Changes to a nanobody against a DUF2787 family protein from Vibrionaceae

The target, a DUF2787 family protein, has this sequence: MTPQLLHPPHLNIAPELSSVLTRQLHRADHITTKLAISFNHQDYFHTRLGPHPTEIQLERKPKDNLWHLCLIASFAYEDPTSSNLDVELLFDSIKKQFYQPDIGYCEIEQPKVQLLFQAWQSAFISLLNNHQFDEINLTIIKYHIDTTDHALCIKP

The starting nanobody has this sequence: QVQLVESGGGSAQPGGSLRLSCAVSGSIFFIENLGWFRQAPGKQRELVARISKFEGKINYADSVKGRFTISRDNGWNTVYLQSNSLKPEDSAVYYCNVRALSDGSYKMQDYWGQGTQVTVSS

Predicted starting complex, target first:
Amino acid sequence: MTPQLLHPPHLNIAPELSSVLTRQLHRADHITTKLAISFNHQDYFHTRLGPHPTEIQLERKPKDNLWHLCLIASFAYEDPTSSNLDVELLFDSIKKQFYQPDIGYCEIEQPKVQLLFQAWQSAFISLLNNHQFDEINLTIIKYHIDTTDHALCIKP
Amino acid sequence: QVQLVESGGGSAQPGGSLRLSCAVSGSIFFIENLGWFRQAPGKQRELVARISKFEGKINYADSVKGRFTISRDNGWNTVYLQSNSLKPEDSAVYYCNVRALSDGSYKMQDYWGQGTQVTVSS
Repeated sequence: MTPQLLHPPHLNIAPELSSVLTRQLHRADHITTKLAISFNHQDYFHTRLGPHPTEIQLERKPKDNLWHLCLIASFAYEDPTSSNLDVELLFDSIKKQFYQPDIGYCEIEQPKVQLLFQAWQSAFISLLNNHQFDEINLTIIKYHIDTTDHALCIKP
Repeated sequence: QVQLVESGGGSAQPGGSLRLSCAVSGSIFFIENLGWFRQAPGKQRELVARISKFEGKINYADSVKGRFTISRDNGWNTVYLQSNSLKPEDSAVYYCNVRALSDGSYKMQDYWGQGTQVTVSS
């Protein structure tokens, strides 16, 4: 079953990003219904320089190959001496909201948010193409197991 | 609403072992750090062990290295602390901690359990 990304109506996902996400979705088993893909540059945690950590969360209905974008978030240290990461940018496709610490919440469809998303996406794709993320992790958030199916998935 | 529930505390003899568990639940978008802190009477709360999701590494306080082991489940819903070779100095209230982004706020916050007492007889 080949995973497909349903593009959200409120964010224009470029083909390059859609392709990267679809490749990562192949790593999920058939019972996974929600997951996170984390993009990291390990030196950032030591130097505070380089690409910021990014997480993209996706979900699907049980037994479906069509994945929906839930959120895109980037993170940064609050100041040069802080050991704590916090949200830098967050696009919530489910609630249709954008968050940024200096601004707070606003609607994702606002023109300024749409321009910011395009700028972010262009920069993110450039980082991907230049292999600037040295670690891409997949974390499973939800599973679906059909408890009424006595011939449970016994195929590893 | 994020909730953390610790279990596994109690009394031990010097050289003994205890295994602490913490169940993490609630509307969480993202977990940055998951771990254990402790506080003895009259002392400041101190880090014991932490798993960092982004850094992909485990940090231990110097006082527990080689004796304590932190672990987690694959879903980041449970964190464990295997505490071996216990000393009277390990006596404290142990708190589960998560630094996370919750559904009700887009700001990373620290969440704490209520704590579980560990007592090692002197």

The site lies mostly on the target's strands, where hydrophobic L71, F75, L85 and V87 sit among polar E55, Q57 and D86. A target helix supplies Q42 and F45, and loops add E78, S83, N84 and K95. Residues are numbered sequentially along each chain, not by an antibody scheme. All structures and binding effects described here are computed, not measured.

With M to R at position 108 in place, the binder is predicted to fall far short of the starting design. In CDR3, M108 rests against target D86 and hydrogen bonds to it through its backbone. Arginine might seem a natural partner for that acid, but the variant has no reliable modelled pose, so the cause is unclear. The starting sequence remains the working design.

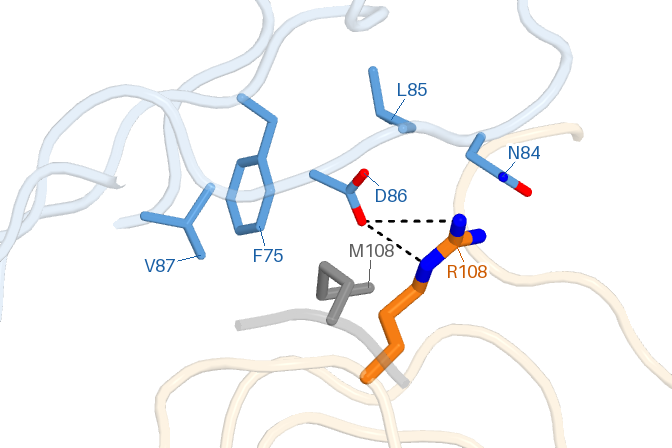
M to R at binder position 108, with the old side chain gray, the new one orange, and target residues including F75 and D86 blue. These views use one predicted model apiece and draw its polar contacts as dashes; the description keeps to bonds found in a majority of the models.

Changing E to Q at position 32, in CDR1, is expected to leave the complex about as stable. Glutamine loses the hydrogen bond to the backbone of target L85 but still lies against that residue, suggesting that neither the bond nor the charge is essential. E32 stays.

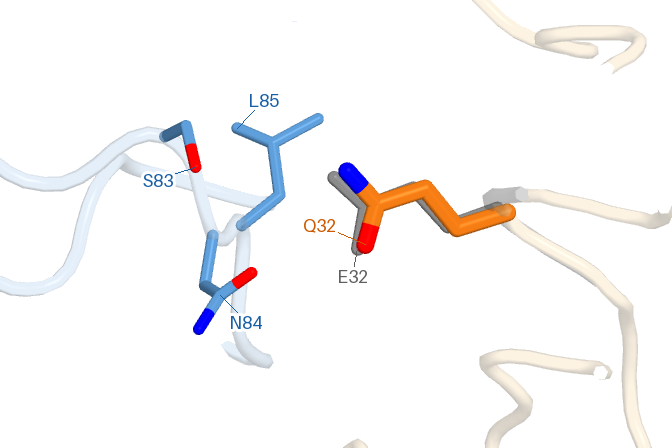
E to Q at position 32, beside target S83, N84 and L85.

The variant with Y to W at position 106 is predicted to bind much like the working design. Both rings at this CDR3 position meet target Y99 and Y105. Tryptophan also reaches target L90 and adds a backbone hydrogen bond to Y99, but these bring no evident benefit, and tyrosine is kept.

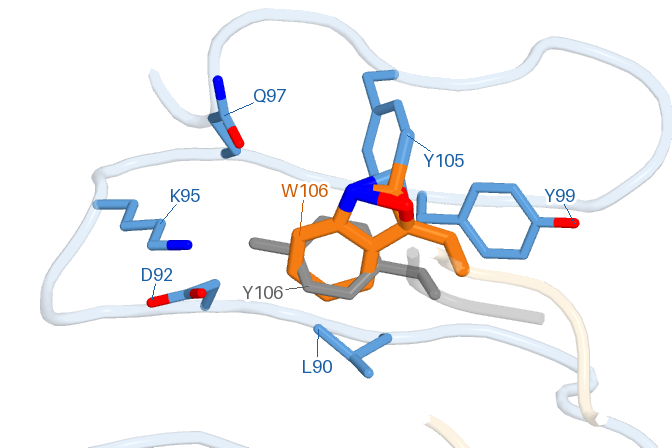
Y to W at position 106, near target L90, Y99 and Y105.

Changing F to W at position 54, in CDR2, should make binding weaker. Phenylalanine nestles among target F45, P53, F75 and L85. Tryptophan keeps these neighbours and adds N40, but the backbone hydrogen bond to target Q42 disappears, as does the salt bridge from binder K107 to target E78. The larger ring may shift how the binder sits, and it is not adopted.

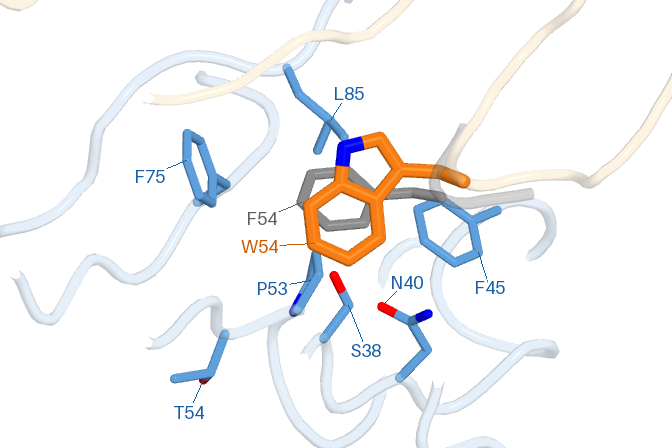
F to W at position 54, among target N40, F45, P53, F75 and L85.

The binder bearing F to K at position 54 is predicted to do far worse than the working design. It cannot be placed on the target with confidence. A likely reason is that lysine brings a charge into a hydrophobic patch while removing the ring that covers it. F54 stays.

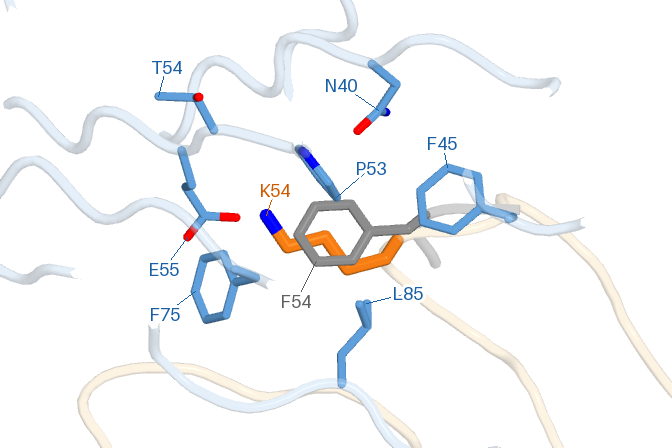
F to K at position 54, with target F45, P53, F75 and L85.

With E to R at position 55, the binder is computed to underperform by a wide margin. This CDR2 glutamate leans on target F45, whereas the arginine variant yields no dependable pose. The reversed charge or the added bulk could be responsible, and the change is dropped.

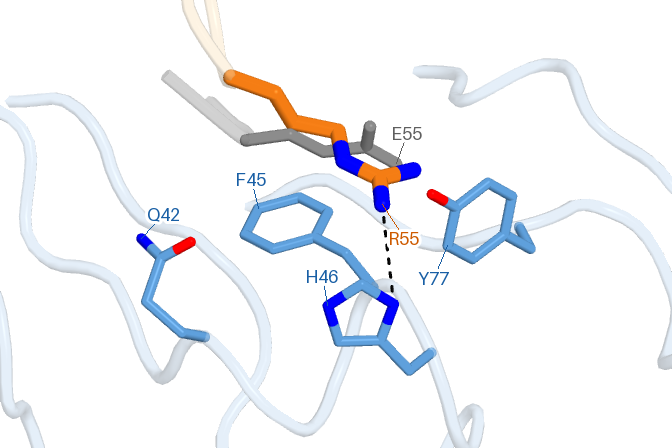
E to R at binder position 55, near target Q42, F45 and H46.

Changing R to Q at position 99, in CDR3, is expected to weaken the complex. Arginine lies along target N84 and hydrogen bonds to the backbone of target L85, while glutamine only grazes N84. Binder F29 gains contact with target L90, but binder E32 and M108 lose their packing against L85 and D86. Arginine's reach seems to help seat its neighbours, and it is retained.

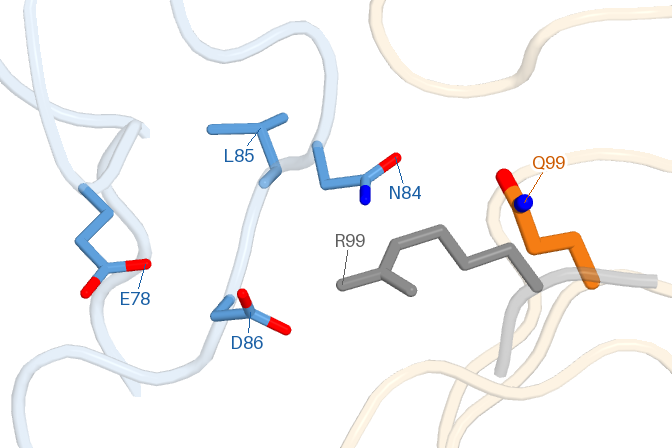
R to Q at position 99, beside target E78, N84, L85 and D86.

The variant with F to L at position 29 is predicted to bind more strongly. Either residue at this CDR1 position touches target L71 and makes a backbone hydrogen bond to target Q57, so the contacts do not explain the gain. The smaller leucine may simply fit more easily. L29 enters the working design.

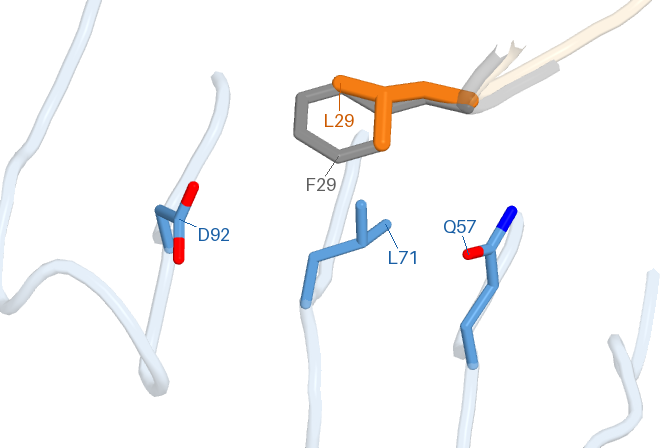
F to L at position 29, near target Q57 and L71.

Adding N to R at position 33, also in CDR1, should tighten binding. Asparagine has no lasting contact with the target, whereas arginine hydrogen bonds to target N84. Elsewhere, binder F30 reaches target L90, the backbone of binder F54 switches its hydrogen bond from target Q42 to N40, and the backbone of binder E55 takes up Q42. With so much shifting, no single contact can be credited. R33 is carried forward.

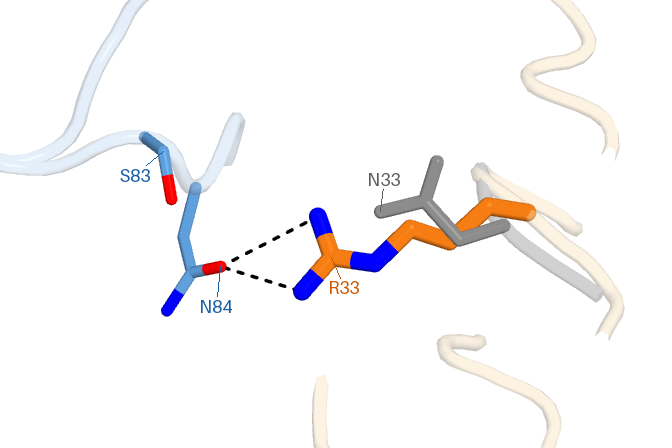
N to R at position 33, beside target S83 and N84.

The binder bearing E to T at position 32 is predicted to trail the working design. Threonine gives up target L85 and merely brushes F75. Binder F54 gains target S38, but binder E55 loses its bond to Q42. Since glutamine is tolerated here, the length to reach L85 probably matters more than charge. E32 is kept.

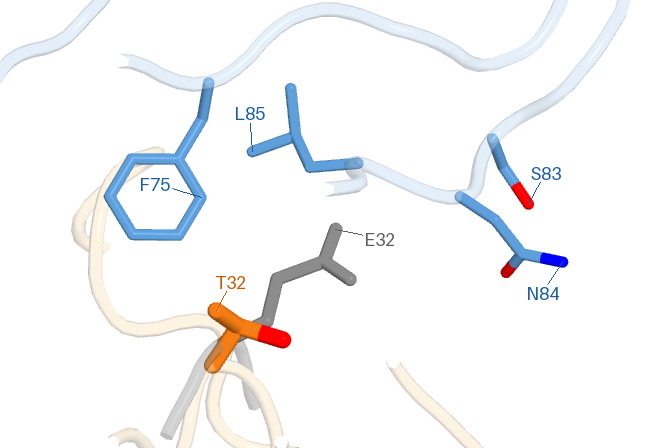
E to T at position 32, with target F75 and L85.

With E to T at position 55, the binder is modelled as weaker than the working design. Threonine still meets target F45, but the backbone hydrogen bond to target Q42 is gone. A short, branched side chain may hold the loop differently, and the change is set aside.

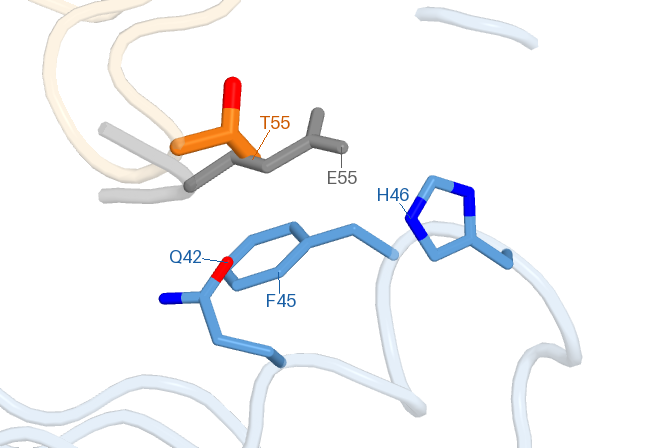
E to T at binder position 55, near target Q42, F45 and H46.

Changing E to D at position 55 is expected to loosen the complex. Aspartate also keeps the contact with target F45 and loses the bond to Q42. Negative charge alone thus appears insufficient, and glutamate's extra methylene may let both contacts form together. Glutamate stays.

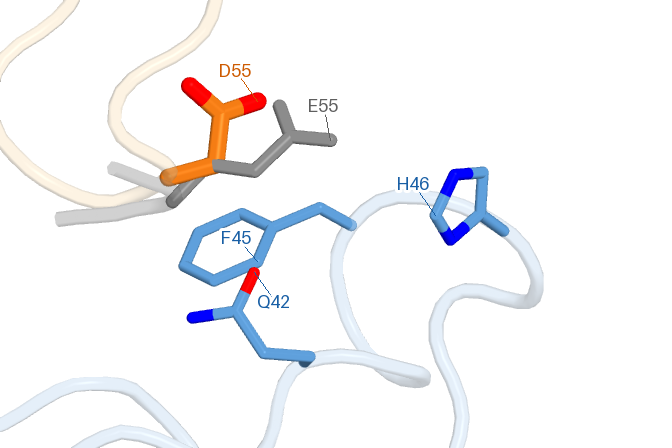
E to D at binder position 55, beside target Q42, F45 and H46.

All told, the variant with F to I at position 30 is predicted to bind more tightly. In CDR1, phenylalanine spreads over target E55, L71, A73, F75 and L90, while isoleucine keeps only F75. The lost contacts do not account for the gain, though a compact side chain might relieve crowding against the strands. I30 joins the working design.

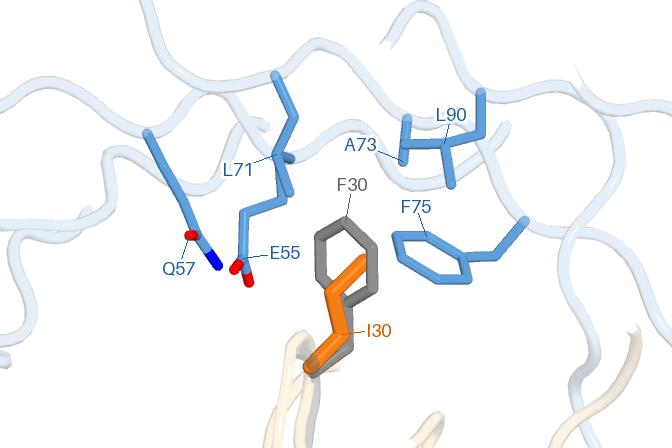
F to I at position 30, among target E55, L71, A73, F75 and L90.

Changing F to L at position 54 should weaken binding. Leucine holds on to target F75 and L85 but no longer reaches F45 or P53. Taken with tryptophan and lysine, this suggests that the patch favors a nonpolar group of phenylalanine's size and shape. F54 remains.

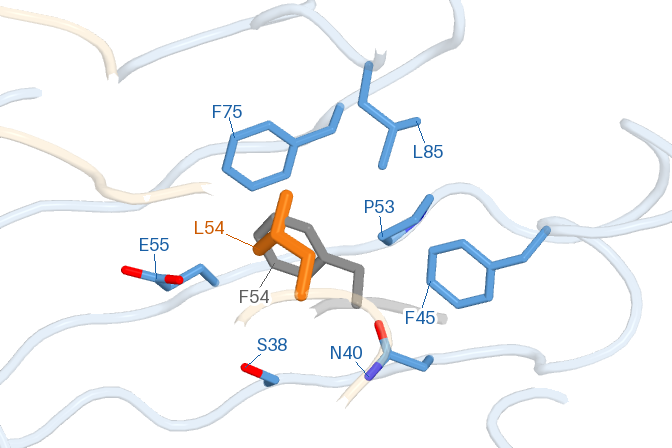
F to L at position 54, with target F45, P53, F75 and L85.

The binder bearing D to E at position 103 is predicted to perform about like the working design. The CDR3 aspartate forms a salt bridge with target K95, which glutamate scarcely contacts. The bridge may contribute little, as is common where water competes for charged groups. D103 is kept.

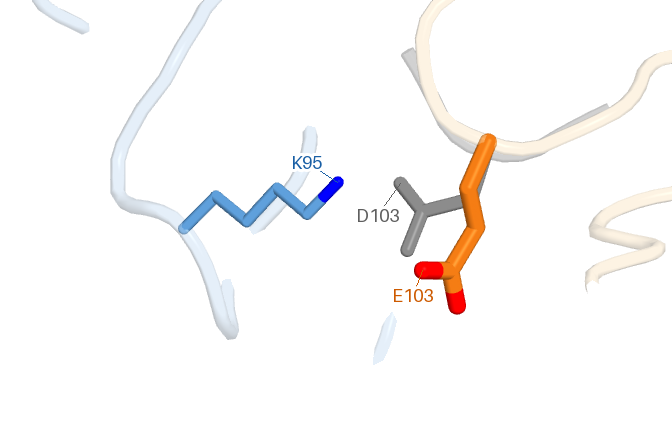
D to E at position 103, beside target K95.

With R to G at position 33, the binder is computed to roughly match the working design. Glycine loses arginine's hydrogen bonds to target N84 and the backbone of S83, while binder K107 regains its salt bridge with target E78. That bridge may compensate, or the earlier gain may owe more to removing asparagine than to adding arginine. R33 stays.

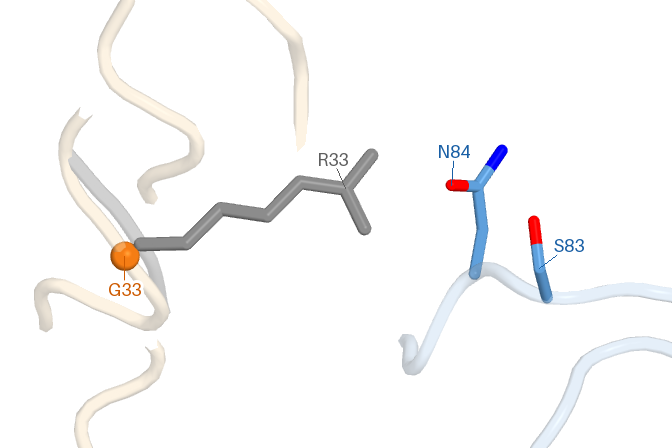
R to G at position 33, near target S83 and N84.

The best design combines F to L at position 29, F to I at position 30 and N to R at position 33. It has a confidently modelled interface and is predicted to bind far better than the starting nanobody. Its sequence is: QVQLVESGGGSAQPGGSLRLSCAVSGSILIIERLGWFRQAPGKQRELVARISKFEGKINYADSVKGRFTISRDNGWNTVYLQSNSLKPEDSAVYYCNVRALSDGSYKMQDYWGQGTQVTVSS

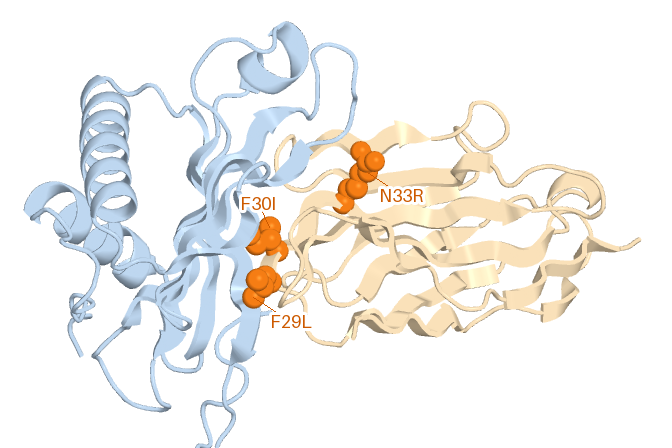
The final complex, with the target pale blue, the binder pale orange and the side chains that differ from the start as orange spheres.

Against this target, the predictions favor a binder with phenylalanine at position 54, spanning target F45, P53, F75 and L85, and glutamate at 55, against the target helix. Along target N84 to D86, they favor long side chains: arginine at binder position 99, methionine at 108, and glutamate or glutamine at 32. In CDR1, leucine at 29 and isoleucine at 30 are preferred to phenylalanine, and arginine or glycine at 33 to asparagine. Binder positions 103 and 106 tolerate the conservative changes tried. The predictions weigh most heavily against lysine at 54 and arginine at 55 or 108, and also against resizing F54 or shortening the side chains at 32, 55 and 99. Fit appears to matter more here than the number of contacts.